User: The target is bacterial PurS, a subunit of phosphoribosylformylglycinamidine synthase, and the binder is a nanobody.

Target sequence: MKARVHVSLKTGVLDPQGKAIGLTLANLGFTGLGEVRQGKLIELELTEDDAEAARKSVEEMCEKLLANTVIENYAIEFEDD

Starting nanobody: DVQLVESGGGLVHPGGSLRLSCAASGRTSRILVMGWFRQAPGKDREFVAAIHWYTGRTYYADSVQGRFTISRDNDKNSVYLQMNSLKPEDTAVYYCAARRVLRSEPYELDYNYWGRGTQVTVSS

Computed backbone of the complex, before any changes:
Amino acid sequence: MKARVHVSLKTGVLDPQGKAIGLTLANLGFTGLGEVRQGKLIELELTEDDAEAARKSVEEMCEKLLANTVIENYAIEFEDD
Amino acid sequence: DVQLVESGGGLVHPGGSLRLSCAASGRTSRILVMGWFRQAPGKDREFVAAIHWYTGRTYYADSVQGRFTISRDNDKNSVYLQMNSLKPEDTAVYYCAARRVLRSEPYELDYNYWGRGTQVTVSS
Repeated sequence: MKARVHVSLKTGVLDPQGKAIGLTLANLGFTGLGEVRQGKLIELELTEDDAEAARKSVEEMCEKLLANTVIENYAIEFEDD
Repeated sequence: DVQLVESGGGLVHPGGSLRLSCAASGRTSRILVMGWFRQAPGKDREFVAAIHWYTGRTYYADSVQGRFTISRDNDKNSVYLQMNSLKPEDTAVYYCAARRVLRSEPYELDYNYWGRGTQVTVSS
């Protein structure tokens, strides 16, 4: 079973790399662009046979390591099969 | 393919209690979060409470914190909202919702599945 974890900064947290990307896109001539914010996608290959236990474990991985929950949010999606 | 059915709404005096139930059926193994939202006449739908299905983590709107309790029964694929110390401002249609994506904060309206709602009226 695979899980996809999307990690992003919370609203209001400074994103210097997102800002730099936005400025560079404007310098390259792209218009119609508002705020740019960057995040991470972490893909997990899960070997746990118990699907319920696997889903619980990924949430705990996010809380303990994959996201800094003081400044970041996470979203978890599981692939079927 | 997931169906949500709310029950338990009704009329109650201020200070009273009600317990809402939401039963999920269909492909419920895809559900990661269940929650309750409400909509009062002339207002936007708002978050009330949510529970992460597998860990049991719970979240509450500030306006209901300490008065409402969300719980789950995995065997019945059901969630419950125990509403105590009800106030006239709690009057609304209460909607059960379920999501296939687990977000660290469950406040957004982008839930995949919604029930038809149950009316809660708090009046003297």

What is the site like?

Expert: It combines a charged target helix, including Arg55 and Glu59, with a strand running from Asn73 to Phe78. Numbering is sequential along each chain, with no antibody scheme. All structures and outcomes here are computed, and none is measured.

User: The first step swaps R103N and E105F in the nanobody's CDR3. Arg103 grazes target Tyr74 and Ala75, and Glu105 grazes target Lys10 and Asn73. I need a binder at least as good as the parent sequence, the best so far. Does this clear that bar?

Expert: No, it is predicted to fall far short, with no reliable placement. Such light contacts don't explain the loss.

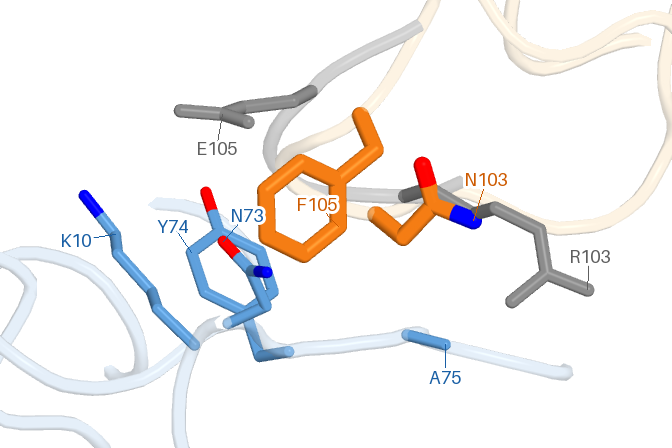
R103N and E105F overlaid on the parent's pose near target Lys10 and Asn73, with old side chains gray, new ones orange and target residues blue. Each close-up shows one of several predicted models, with close polar atoms joined by dashes; the discussion ignores those that don't recur across predictions.

User: Do V101P and R103S make association less stable? Val101 rests against target Glu77, and Arg103 skims the strand.

Expert: Yes, predicted association is far less stable, and the pose is uncertain. Proline may distort the loop, but the swaps aren't separated.

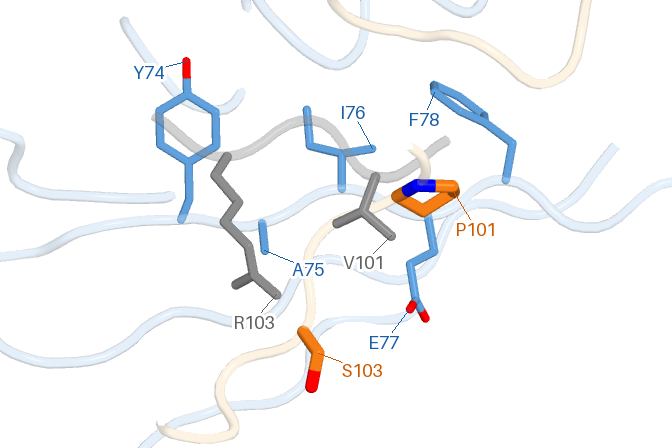
V101P and R103S overlaid on the parent's pose beside target Tyr74 to Phe78.

User: Do L102V and E105L enhance affinity? Leu102 touches target Glu59, Tyr74 and Ile76 and pairs backbones with Ile76, while Glu105 lies near target Lys10.

Expert: No, predicted affinity is greatly diminished, without a dependable pose. Valine's shorter reach or the lost charge could be responsible.

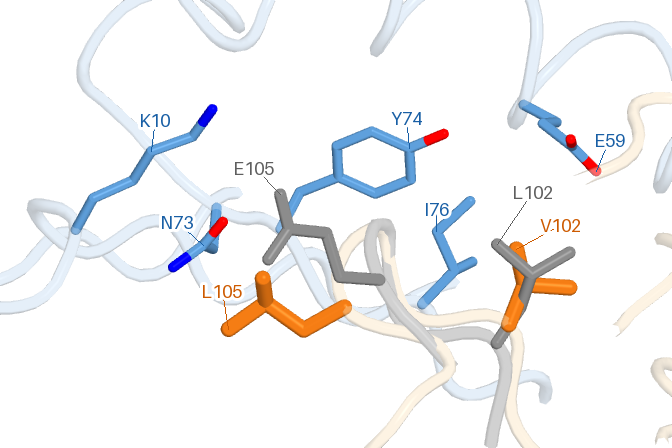
L102V and E105L with target Lys10, Glu59 and Ile76.

User: Do R57G and E105M clear the bar? Arg57 in CDR2 forms a salt bridge with target Glu59 and touches Glu63; Glu105 makes only glancing contact.

Expert: No, the prediction falls far short and leaves the placement unsettled. Glycine gives up a positive charge facing an acidic patch, though methionine may contribute too.

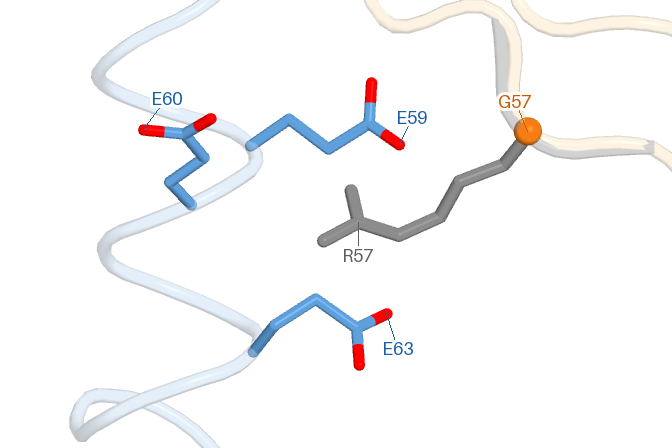
R57G overlaid on the parent's pose near target Glu59, Glu60 and Glu63.

User: Do R103Q and E105L, both at residues that brush the target strand, destabilize association?

Expert: Yes, modelled association is much less stable, with no trustworthy pose. These charges may matter more than their contacts suggest.

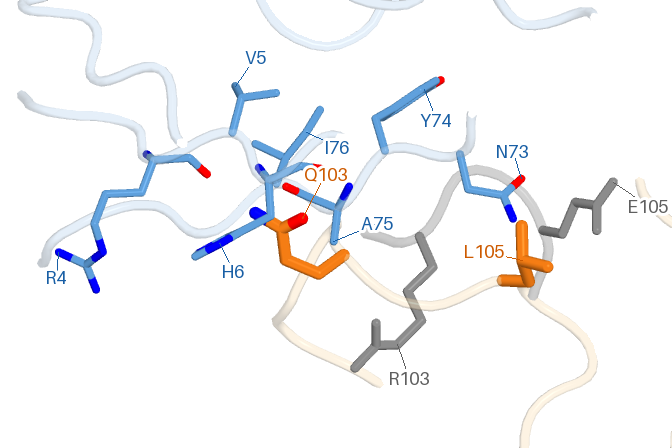
R103Q and E105L overlaid on the parent's pose beside target Asn73 to Ile76.

User: Does L102A alone enhance affinity? The leucine sits between target Glu59 and the strand.

Expert: No, predicted affinity drops sharply, and no convincing pose emerges. Alanine can still make backbone hydrogen bonds, so the leucine side chain probably matters by filling the space between helix and strand.

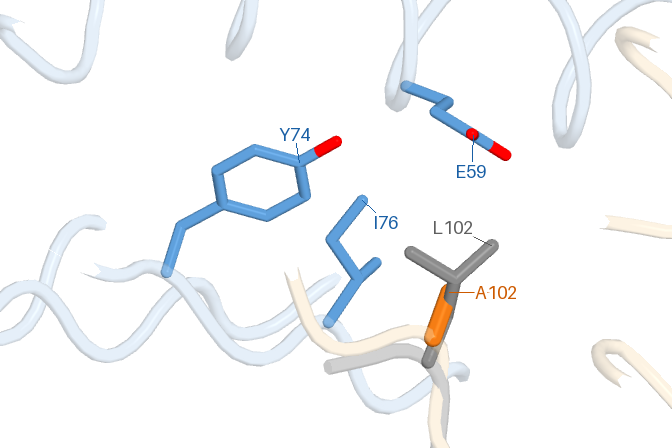
L102A with target Glu59, Tyr74 and Ile76.

User: Does L32N in CDR1 clear the bar? Leu32 leans on target Phe78.

Expert: Yes, it is predicted to surpass the parent sequence, and replaces it. Asn32 keeps the Phe78 contact and adds a hydrogen bond to target Arg55, the likely benefit. Elsewhere, Val101 gains target Ala75, Arg30 loses its salt bridge to target Asp80, and Leu102 loses target Tyr74.

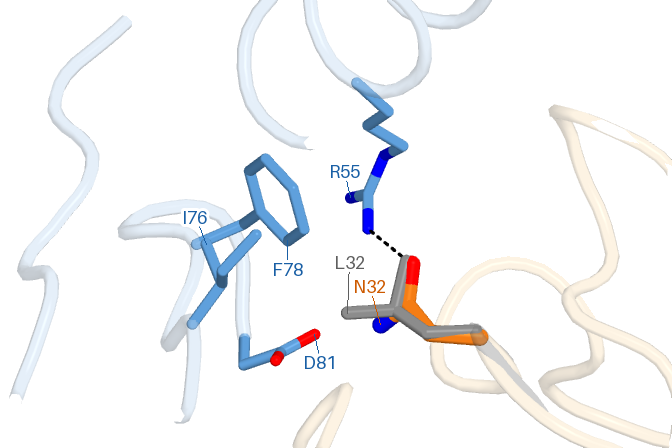
L32N with target Arg55 and Phe78.

User: Do T55S and E108G make association less stable? Thr55 touches target Lys56 and Glu59 and hydrogen-bonds to the latter. Glu108 has no lasting target contact.

Expert: No, predicted association becomes more stable, so both swaps carry forward. Ser55 keeps only the hydrogen bond, and Gly108 makes no steady contact. The hydroxyl seems sufficient, but the contacts don't explain the gain.

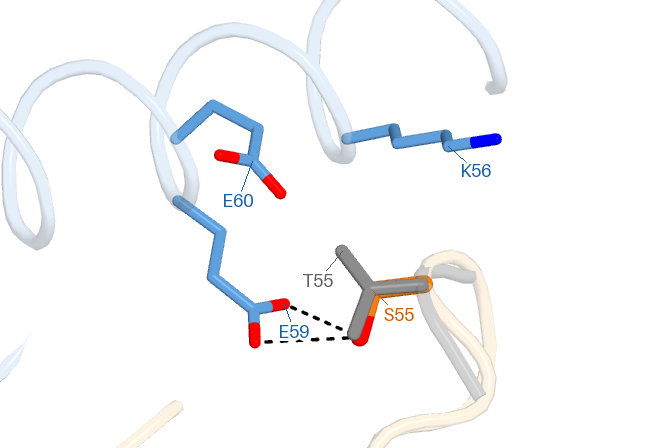
T55S with target Lys56, Glu59 and Glu60.

User: Does N32V enhance affinity? Asn32 engages target Arg55 and Phe78.

Expert: No, predicted affinity is diminished. Valine keeps Phe78 but loses the hydrogen bond, although nanobody Tyr54 forms one with Arg55. Since leucine also trails asparagine, this position seems to reward a polar group.

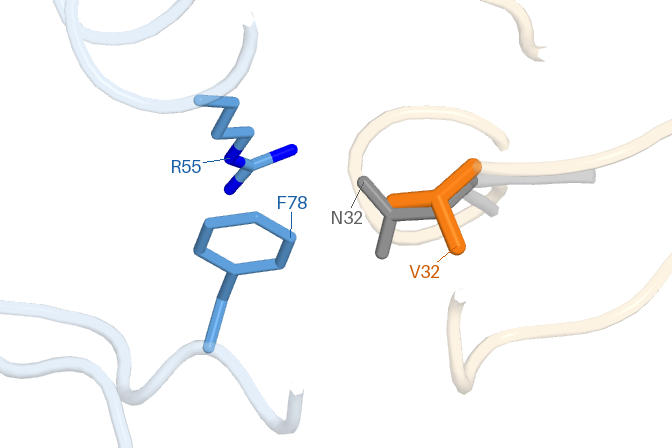
N32V with target Arg55 and Phe78.

User: Do N32W and Y54E clear the bar? Asn32 bonds to target Arg55, and Tyr54 lies against target Glu52 and Arg55.

Expert: No, the variant is predicted to fall far short and cannot be placed reliably. Tryptophan may crowd the site, or losing the tyrosine ring may cost packing.

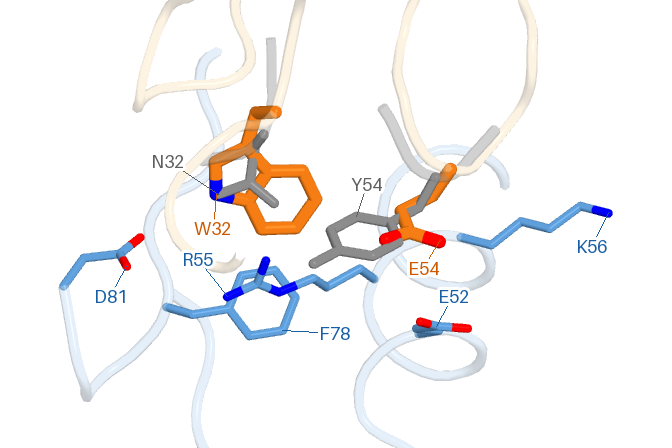
N32W and Y54E with target Glu52, Arg55 and Phe78.

User: Do R30S and V101I destabilize association? Arg30 just reaches target Arg55, and Val101 touches target Ala75 and Glu77.

Expert: No, computed stability is about the same, and the parent sequence stays. Ser30 has no steady contact, and Ile101 keeps only Glu77. Both positions appear to allow some change.

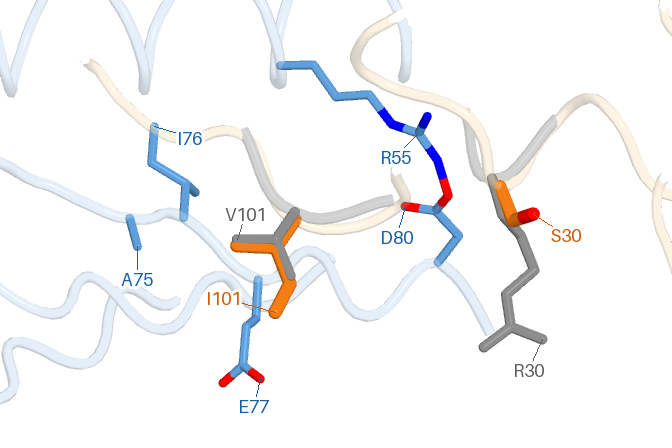
R30S and V101I with target Arg55, Ala75 and Glu77.

User: Do H52R and L102W enhance affinity? His52 touches and hydrogen-bonds to target Glu59; Leu102 contacts target Glu59 and Ile76.

Expert: No, predicted affinity is far lower, with the pose in doubt. Two larger side chains around Glu59 may overfill the space.

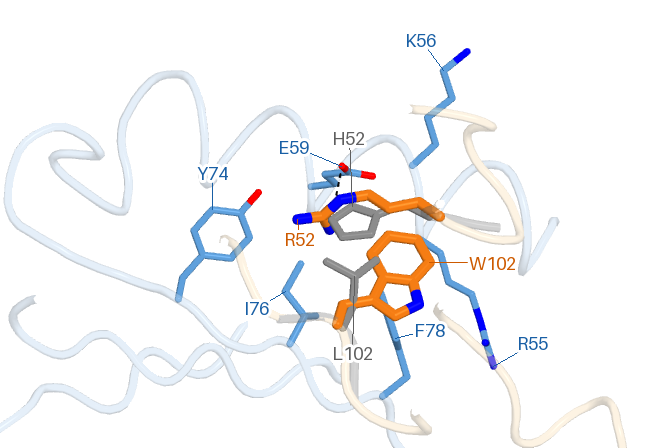
H52R and L102W with target Glu59 and Ile76.

User: Do S29D and V101I clear the bar? Ser29 grazes target Arg55, and Val101 rests on target Ala75 and Glu77.

Expert: Yes, the prediction roughly matches the parent sequence, which stays. Asp29 sits near the like charge of target Asp80 with no evident net cost, and Ile101 again touches only Glu77.

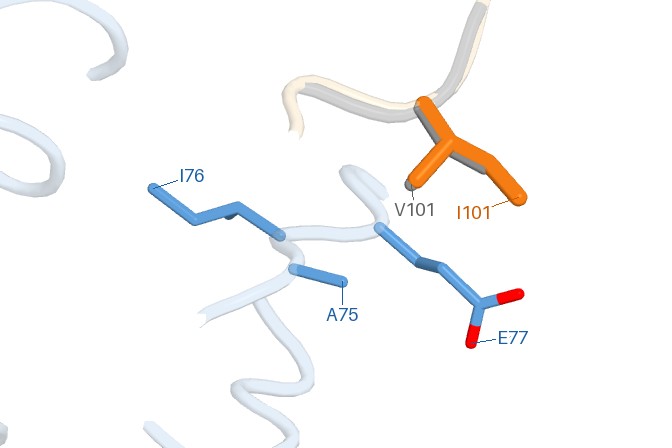
V101I with target Ala75, Ile76 and Glu77.

User: Do L102V and S104A make association less stable? Leu102 spans target Glu59 and Ile76. Ser104 hydrogen-bonds to target Asn73 and, through both side chain and backbone, to the backbone of Tyr74.

Expert: Yes, predicted association is far less stable. Both residues keep their backbone pairing, but Val102 loses Glu59, Ala104 loses the hydroxyl's bonds, and Val101 slips off target Glu77. Backbone pairing alone seems insufficient.

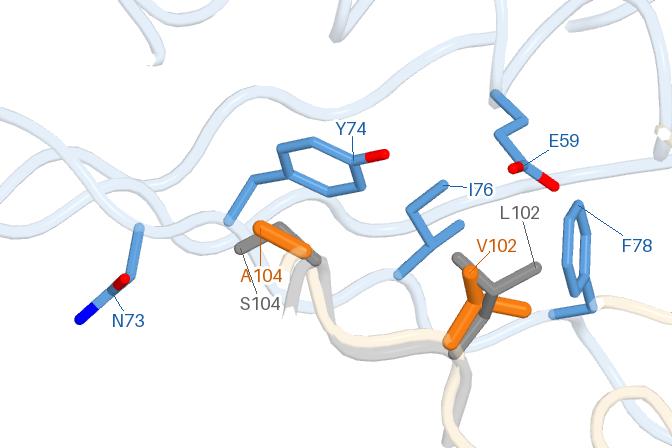
L102V and S104A with target Glu59, Asn73, Tyr74 and Ile76.

User: Do V101M and E105L enhance affinity? Val101 touches target Ala75 and Glu77, and Glu105 now forms a salt bridge with target Lys10.

Expert: No, modelled affinity is greatly diminished. Met101 keeps both contacts, while Leu105 merely brushes target Asn73. The lost salt bridge is the likelier cause, though it isn't isolated.

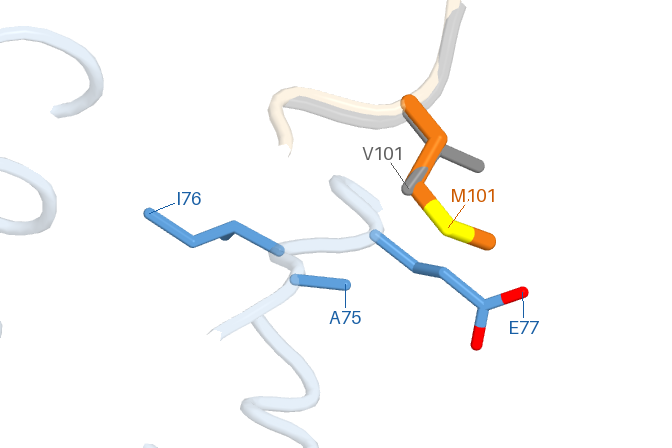
V101M with target Ala75, Ile76 and Glu77.

User: Do R99N and Y107V clear the bar? Neither CDR3 residue touches the target consistently.

Expert: Yes, the variant is predicted to surpass the parent sequence, and both swaps are kept. Neither new residue makes steady contact either, so the interface offers no explanation. An effect on loop shape is possible.

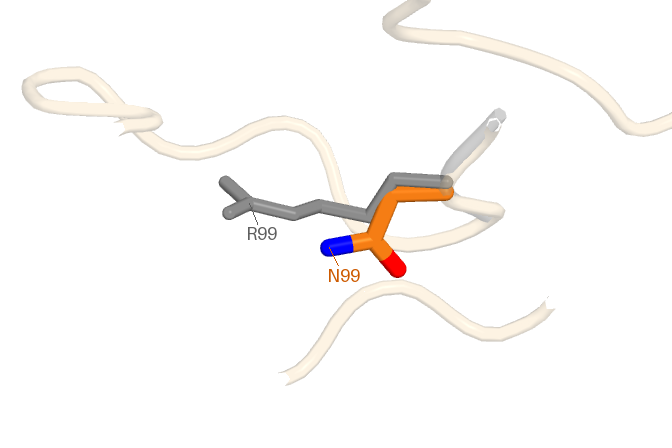
R99N, with no target residue close enough to draw.

User: Do Y54E and S104R destabilize association? Tyr54 covers target Glu52 and Arg55, and Ser104 bonds to target Asn73 and Tyr74.

Expert: Yes, predicted association is much less stable. Glu54 gains a salt bridge to target Arg55, and Arg104 one to target Glu63, but they approach like charges at target Glu52 and Lys10, respectively. The serine's side-chain bonds disappear, as does Val101's contact with target Ala75. These costs probably outweigh the new bridges.

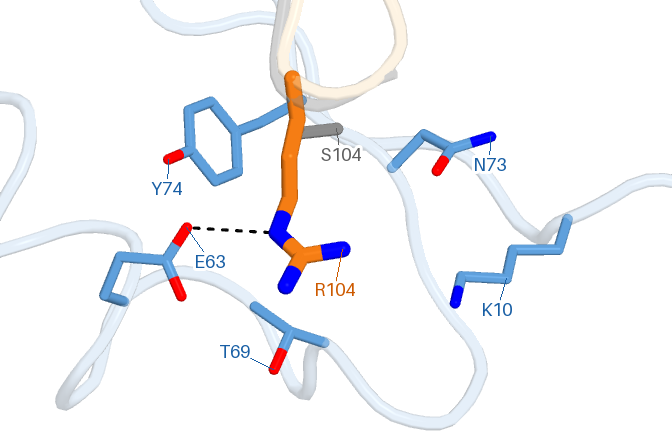
S104R with target Lys10, Glu63, Asn73 and Tyr74.

User: Do N32Q and S104I enhance affinity? Asn32 bonds to target Arg55, and Ser104 to the target strand.

Expert: No, predicted affinity is far lower, and the placement is unreliable. Glutamine may be too long, and isoleucine brings bulk without a hydroxyl; either could be responsible.

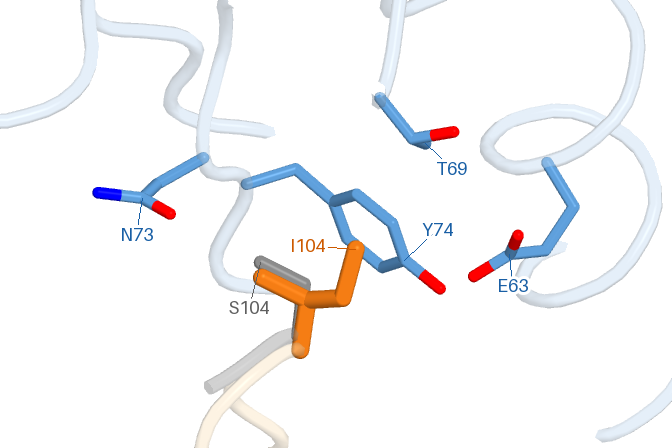
S104I with target Glu63, Asn73 and Tyr74.

User: Which design is best overall?

Expert: The one carrying L32N, T55S, R99N, Y107V and E108G. It is predicted to be far better than the start, with a confidently modelled interface.

Final nanobody: DVQLVESGGGLVHPGGSLRLSCAASGRTSRINVMGWFRQAPGKDREFVAAIHWYSGRTYYADSVQGRFTISRDNDKNSVYLQMNSLKPEDTAVYYCAANRVLRSEPVGLDYNYWGRGTQVTVSS

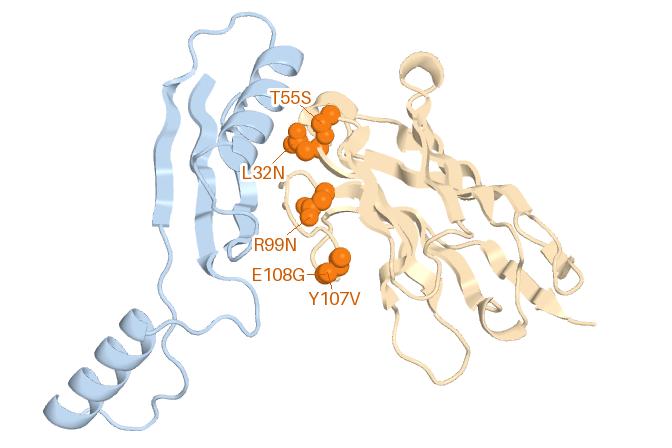
The final complex, with the target pale blue, the nanobody pale orange and changed side chains as orange spheres.

User: What does this target want from a binder?

Expert: The predictions favor a CDR3 that pairs backbones with target Tyr74 and Ile76. Leu102 fills the space beside the helix, Ser104 adds hydrogen bonds from a small side chain, and Glu105 meets target Lys10. Position 101 appears to accept valine or isoleucine, and Arg103 is best retained against target Ala75.

On the helix, they favor nanobody His52, Ser55 and Arg57 as polar partners for target Glu59, and the Tyr54 ring against target Glu52 and Arg55. Position 32 prefers asparagine, which bonds to target Arg55 while touching Phe78. Nanobody positions 29 and 30 look tolerant, although Arg30 forms a salt bridge with target Asp81 in the final model.

The predictions argue against resizing Leu102, dropping Ser104's hydroxyl, making position 105 hydrophobic, or adding charges beside like ones. Only the swaps at 32 and L102A appear alone, so the other preferences are less certain.